The binder covers a mostly helical surface of an Fe-S metabolism associated domain-containing protein from Verrucomicrobiota, where leucines and phenylalanines lie among aspartates, a glutamate and arginines. It is a nanobody (VHH), and both chains are numbered sequentially rather than by an antibody scheme. Nothing here is measured: all structures and outcomes are computed predictions.

Target sequence: MNLDTRLQALTDDLAPIDDLQERLSLVVDRARRCPPLPAETRVDAHRVLGCISAVWLTAELRDGRLHFHADADSPLVRGLVVFLADFFNDRPPAEIAASETDPLAALDLLKNLSPTRRNGLTAVRQRIRALALALA

Starting nanobody: QVQLQESGGGLVQAGGSLRLSCAASGFTFPIPIMGWYRQAPGKEREFVAAISYGGKTKYADSVKGRFTISRDNAKNTVYLQMNSLKPEDTAVYYCAAREFRYFNSETYWGQGTQVTVSS

The predicted pose of the binder on its target:
């Protein structure tokens, strides 16, 4: 399923839930059910610069498709970065690198975040593109 | 694998009450919306009630004021309190749920529980 189709599917899933706090609670709960990044991989080399709270992002290429793993110290930030990373997972690097989609913005998940948090999440999105370009 | 198990159906006199339960198991991710549908013999399956993860409810006009939907997120269980039952409420009642997924959304259905309202 390509990224445009994924975005439409997520838009359809969240359409009946228009309350921001409910959407964020779902995203946080979903991330809680995802495995954490192993402690030995939470190193400075995997840090995303420009984030107030610590955010880590790793990528690996398997069978021509990228697999990201994100983690963060703050539950809200972790929820958002895990969601963002999972949106791009299992796609070819060229598709990810070419995408202009920010699924957090498109699903209205950035509303009411501080400018600093929005900038940090933008940095994570940009890091995803950079990793896809490097591994293409 | 996802499973939805309904319980609480049965035979009841008109004006009586029943409480349906549906336990969801095998879900990896949270369930944004859980709901109840019903199907009477020879009719299409129709919407009864739905409840969001945050507790927002929606009801079919035919049951509004008589039925109350609720959920327990810790137990992944949805309930339907059915009061002031009428013979027209006789149907198989189905639990429905959609998992919060990133690229494939499926509606899962229970096997149904029979509700029979006698006059």
């Amino acid at each position: 399923m390509n990224l445009d189709t994924r975005l439409q599917a997520l838009t359809d899933d969240l359409a009946p839930i228009d309350d921001l706090q409910e959407r964020l609670s779902l995203v946080v709960d979903r991330a809680r059910r995802c495995p954490p990044l192993p402690a030995e991989t939470r190193v400075d080399a995997h840090r995303v610069l420009g984030c107030i709270s610590a955010v880590w992002l790793t990528a690996e290429l398997r069978d021509g498709r990228l697999h990201f793993h994100a983690d963060a110290d703050s539950p809200l930030v972790r929820g958002l970065v895990v969601f963002l990373a999972d949106f791009f997972n299992d796609r070819p690097p060229a598709e990810i690198a070419a995408s202009e989609t920010d699924p957090l913005a498109a699903l209205d998940l950035l509303k009411n975040l501080s400018p600093t948090r929005r900038n940090g999440l933008t940095a994570v999105r940009q890091r995803i593109r950079a990793l896809a370009l490097a591994l293409a | 694998q996802v499973q939805l198990q309904e319980s609480g159906g049965g035979l009841v006199q008109a004006g009586g009450s029943l409480r349906l339960s549906c336990a969801a198991s095998g879900f990896t991710f949270p369930i944004p919306i859980m709901g109840w549908y019903r199907q009477a013999p020879g009719k299409e399956r129709e919407f009864v009630a739905a409840i969001s993860y945050g507790g927002k409810t929606k009801y079919a006009d035919s049951v509004k004021g008589r039925f109350t939907i609720s959920r327990d997120n810790a137990k992944n269980t949805v309930y339907l309190q059915m009061n002031s039952l009428k013979p027209e409420d006789t149907a198989v009642y189905y639990c429905a749920a959609r998992e919060f997924r990133y690229f494939n959304s499926e509606t899962y259905w229970g096997q149904g529980t029979q509700v029979t309202v006698s006059s």

Each variant is built on the baseline, the best design so far, and compared with it. Target residues are labelled as such, and all others belong to the binder.

## Variant 1

F29Y/Y102F, written here as F29->Y/Y102->F, scores far below the starting design. In that baseline, F29 in CDR1 rests against target R30, while Y102 in CDR3 hydrogen-bonds to the same arginine and contacts target L10, F83 and D86. One ring gains a hydroxyl and the other loses one, but the variant cannot be placed reliably on the target, so neither change can be singled out.

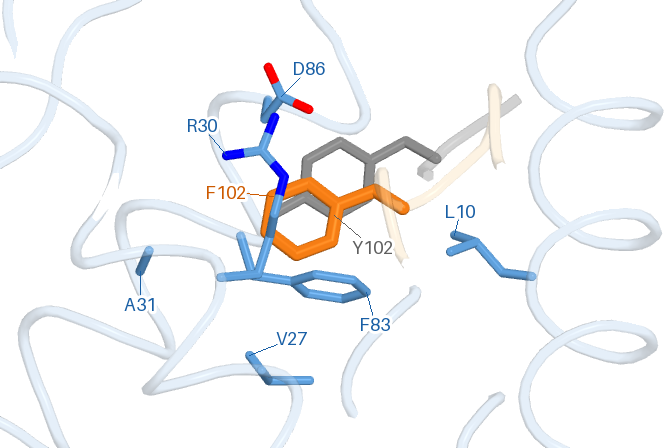
Y102->F, with the old side chain in gray, the new one in orange and target residues, including L10, R30 and F83, in blue. Here and below, any dashes link polar atoms that lie close in one sampled model; the discussion ignores those that don't recur across predictions.

## Variant 2

With T28->Y/S105->Y, the design falls far below the baseline. T28 in CDR1 originally grazes target R33, and S105 in CDR3 hydrogen-bonds to target D13. Tyrosine may be too bulky at one of these sites, though there is no dependable model of the complex to check.

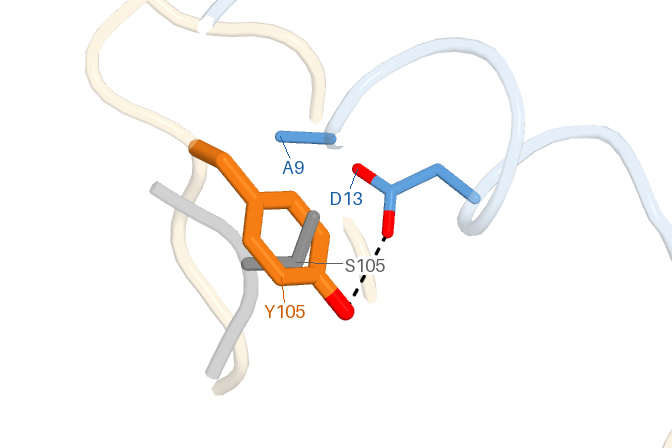
S105->Y beside target A9 and D13.

## Variant 3

T57->A/Y102->G/N104->E scores far below the baseline. Glycine removes the ring lying against target L10, R30, F83 and D86. Before substitution, T57 in CDR2 has no consistent contact and N104 in CDR3 only brushes target M1. The variant's placement is uncertain, leaving the cause open.

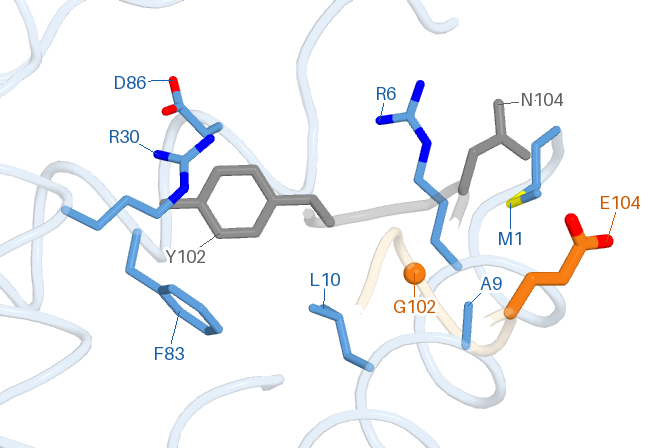
Y102->G and N104->E laid onto the baseline's pose, near target M1, L10, R30 and F83.

## Variant 4

I33->S/K58->N/Y102->F scores above the baseline, and all three substitutions carry forward. F102 gives up the hydroxyl's hydrogen bond to target R30 but keeps the ring's packing and reaches target F87, a plausible fit for a nonpolar side chain. In CDR1, I33 lies against target P16 and I17, whereas S33 only skims the proline. Position 58 in CDR2 stays off the interface. Target D13 gains contact with F100 and loses its hydrogen bond to S105.

No single substitution can take the credit, but Y102->F is evidently tolerable here, which casts suspicion on F29->Y in variant 1.

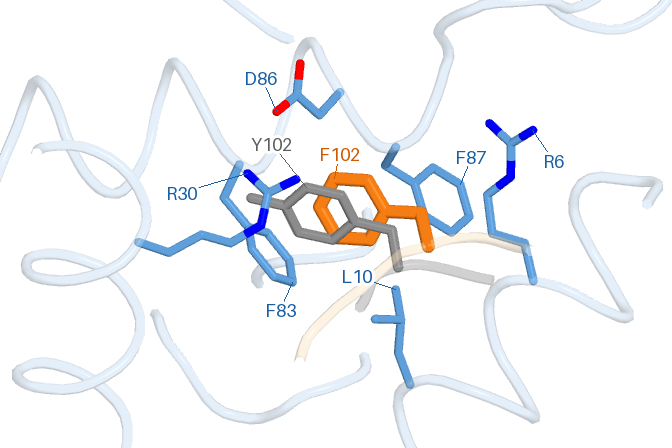
Y102->F among target L10, R30, F83, D86 and F87.

## Variant 5

P32->I/F102->G lifts the score above the baseline, and the pair is kept. In CDR1, P32 contacts only target L26, while the longer, branched I32 also reaches target D13 and I17. Glycine gives up nearly all the packing at 102, but the R101 backbone now hydrogen-bonds to target R30 and F103 gains target L10. F100 loses its own backbone bond to target R30 and its contact with target D13, and Y53 stops packing against target D29.

The wider reach of I32, a more flexible CDR3, or both may outweigh the missing ring.

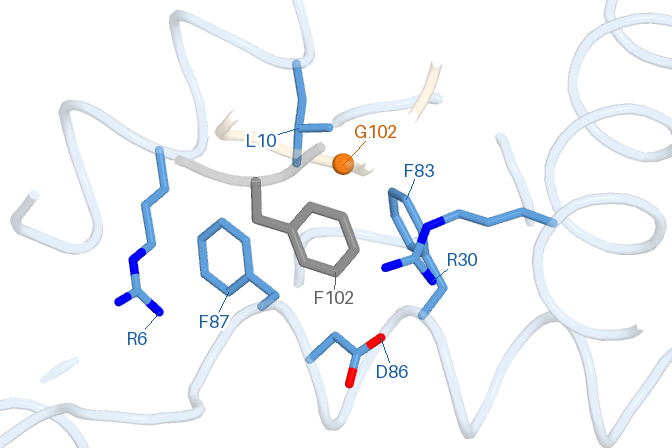
F102->G with target L10, R30, F83 and F87.

## Variant 6

K56->V/F103->P comes in below the baseline. Valine cannot keep the salt bridge from K56 in CDR2 to target D18, and merely grazes target P16. F103 spans target M1, R6, L10 and F87, whereas proline meets only target R6 and D86. Y53 also loses its hydrogen bond to target D29 and its contact with target S25. Reduced hydrophobic coverage probably contributes.

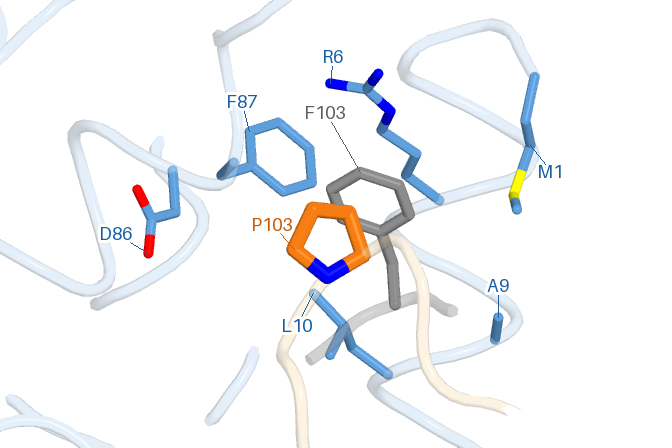
F103->P near target M1, R6, L10, D86 and F87.

## Variant 7

The Y53->R/F103->K variant scores below the baseline. Both new side chains form salt bridges, R53 in CDR2 with target D29 and K103 with target D86. However, position 53 loses target S25, and position 103 loses target M1, L10 and F87. Charge pairs carry a cost in shed water, and here they seem a poor trade for aromatic packing.

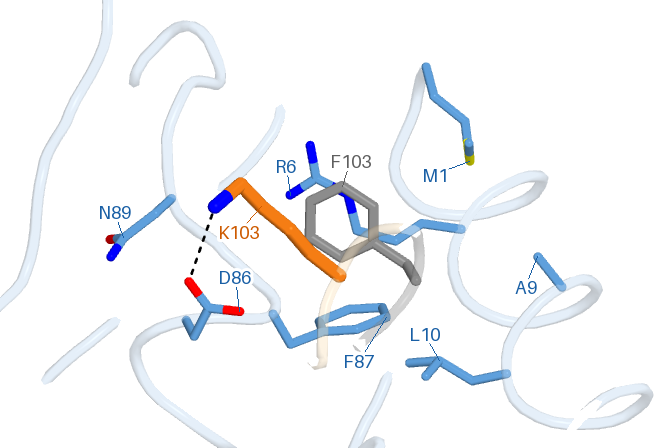
F103->K alongside target R6, L10, D86 and F87.

## Variant 8

P30->N/R98->H drops the score below the baseline. P30 in CDR1 nestles among target L26, D29, R30 and R33, of which asparagine retains only the leucine. In CDR3, histidine replaces the R98 salt bridge to target D13 with a hydrogen bond. F100 and S105 pick up contacts with that aspartate, but F29, I32 and Y53 lose target C34, I17 and S25 respectively, suggesting a looser fit around CDR1.

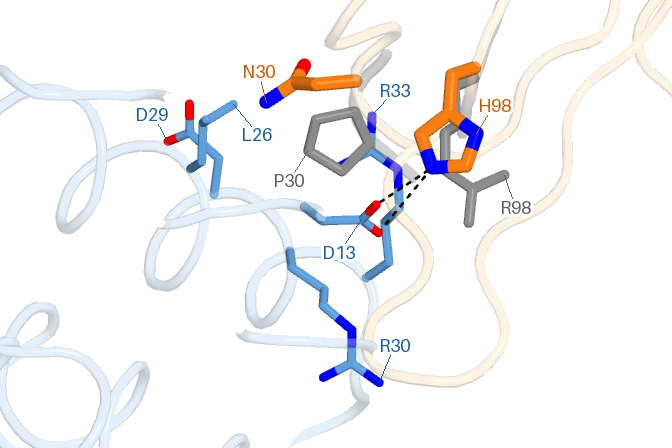
P30->N and R98->H with target D13, L26, D29, R30 and R33.

## Variant 9

M34->A/T57->A scores above the baseline and replaces it. Neither position 34 in CDR1 nor 57 in CDR2 makes a consistent target contact before or after, so the contacts do not explain the gain. An indirect effect on how the loops sit is possible.

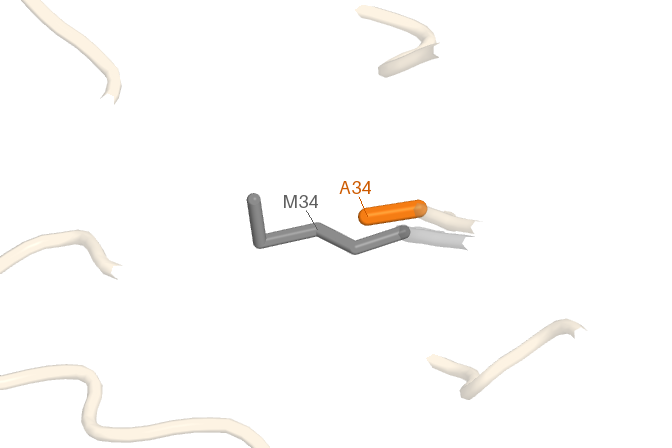
M34->A, with no target residue close enough to be drawn.

## Variant 10

R98->T/F103->I scores below the baseline. Short, neutral threonine loses both the salt bridge and the packing with target D13, although S105 gains a hydrogen bond there. I103 keeps target R6 and F87 and adds target D86, but misses target M1 and L10. Either the lost charge or the smaller hydrophobic surface could be responsible.

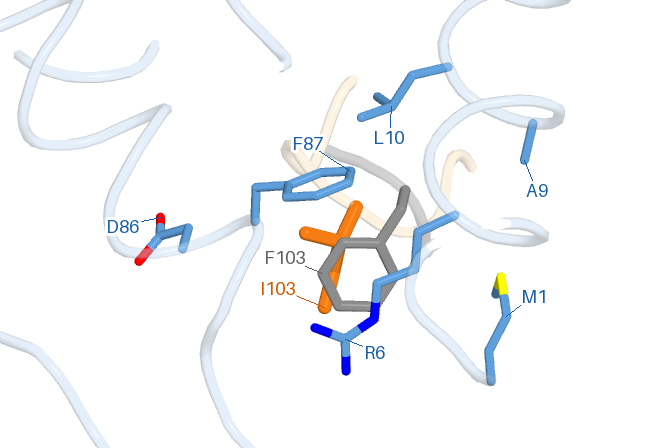
F103->I near target M1, R6, L10 and F87.

## Variant 11

With Y53->F/N104->R, the score lands below the baseline. Lacking the hydroxyl, F53 stays against target S25 and L26 but loses its hydrogen bond and packing with target D29. Position 104, previously without a stable partner, now forms a salt bridge with target D90 while bringing positive charge close to target R6. The R101 backbone bond to target R30 also disappears. The missing hydrogen bonds and the repulsion may each matter.

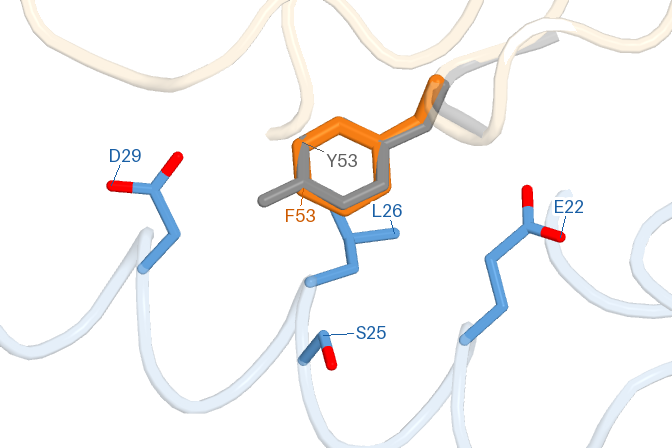
Y53->F beside target E22, S25, L26 and D29.

## Variant 12

R98->M/G102->I/N104->D scores below the baseline. Methionine is long but uncharged, and hardly reaches target D13. I102 refills the site formed by target L10, R30, F83, D86 and F87, while D104 stays off the interface. F100 gains a backbone bond to target R30 but loses target L10, and the T28 and G54 backbones lose their bonds to target R33 and E22. The added packing apparently does not repay these losses and the broken salt bridge.

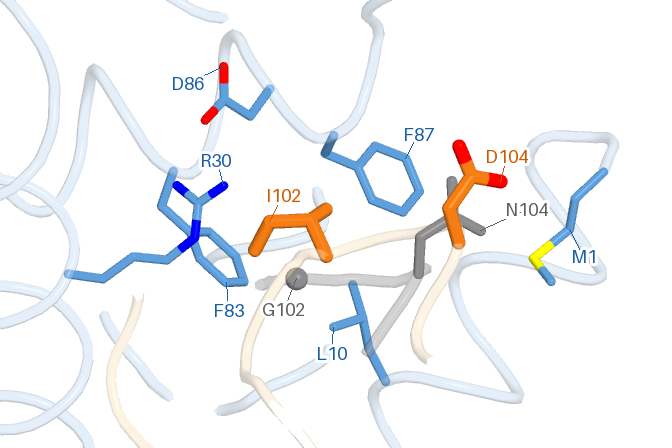
G102->I and N104->D with target M1, L10, R30, F83 and F87.

## Variant 13

G54->H/F103->Y/S105->T puts the design far below the baseline. In CDR2, H54 packs and hydrogen-bonds with target E22 in place of glycine's backbone bond. Y103 hydrogen-bonds to target R6 but leaves target M1 and L10, and T105 turns a glancing contact with target D13 into packing and a hydrogen bond. Elsewhere, T28, I32 and Y53 lose interactions with target R33, D13 and S25 respectively. The larger side chains may shift the loops, though the contacts do not clearly account for so large a drop.

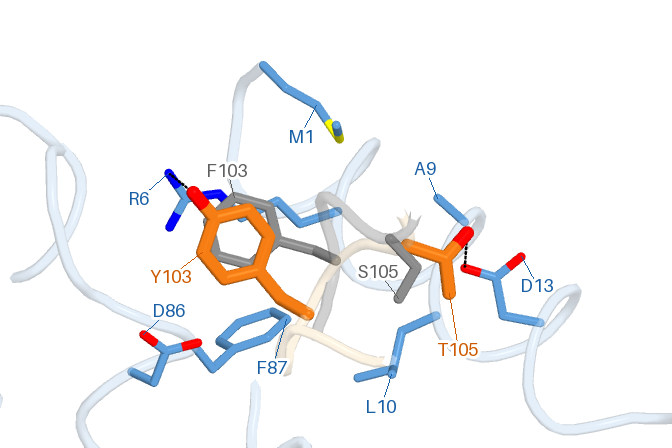
F103->Y and S105->T near target R6, L10, D13, D86 and F87.

## Variant 14

S52->D/K56->D scores about level with the baseline, which stays unchanged. CDR2 loses the hydrogen bonds from S52 and the G54 backbone to target E22, along with the K56 salt bridge to target D18. D52 only brushes target P16, and D56 has no lasting contact. These polar links may therefore contribute little, which points toward F103->P as the costlier change in variant 6.

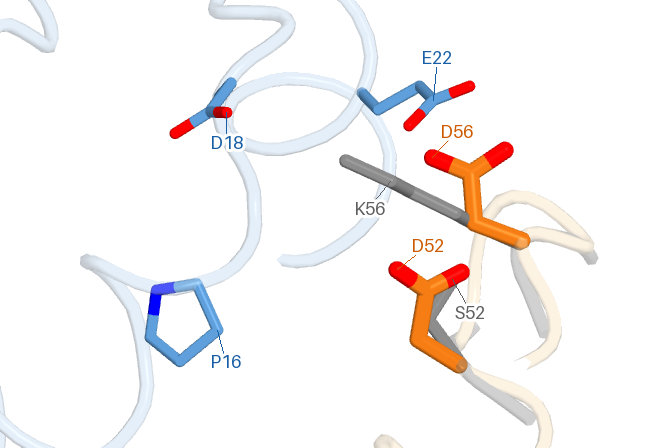
S52->D and K56->D beside target P16, D18 and E22.

## Variant 15

T28->D/P30->Q scores below the baseline. D28 preserves the hydrogen bond to target R33, which runs through the backbone. Q30 keeps target L26 but loses target D29, R30 and R33. Although F100 gains target D13 and V27, the contacts that F29, I32 and Y53 shed in variant 8 vanish again. The repetition suggests that rigid proline helps seat its neighbours.

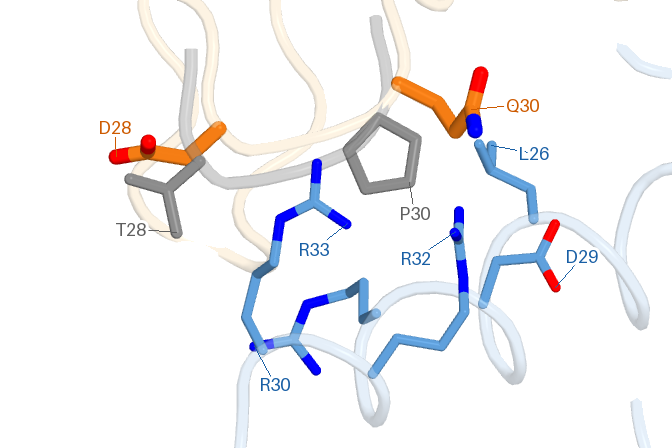
P30->Q and T28->D with target L26, D29, R30 and R33.

## What the target wants

The best design is variant 9, which scores far above the start and has a confidently predicted interface. It carries P32->I/I33->S/M34->A/T57->A/K58->N/Y102->G.

Final nanobody: QVQLQESGGGLVQAGGSLRLSCAASGFTFPIISAGWYRQAPGKEREFVAAISYGGKANYADSVKGRFTISRDNAKNTVYLQMNSLKPEDTAVYYCAAREFRGFNSETYWGQGTQVTVSS

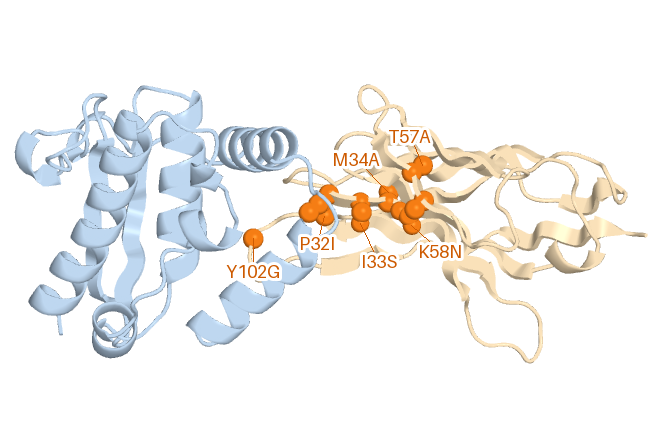
The final complex, with the target in pale blue, the binder in pale orange and side chains that differ from the start as orange spheres.

Because every variant combines substitutions, preferences at single positions remain inferences. The predictions favor hydrophobic coverage of the helices: F100 against target L10, L14, L26, R30 and F83, F103 across target M1, R6, L10 and F87, and I32 reaching target I17 and L26. They also favor keeping F29 and the compact P30 against target R30 and R33. The preferred polar partners are arginine at 98 for target D13 and tyrosine at 53 for target D29.

Position 102 needs no ring in the I32 background, and the polar contacts of S52 and K56 appear dispensable. The predictions argue against polar replacements for P30, losing the charge at 98 or the hydroxyl at 53, and trading the packing of F103 for new salt bridges or hydrogen bonds.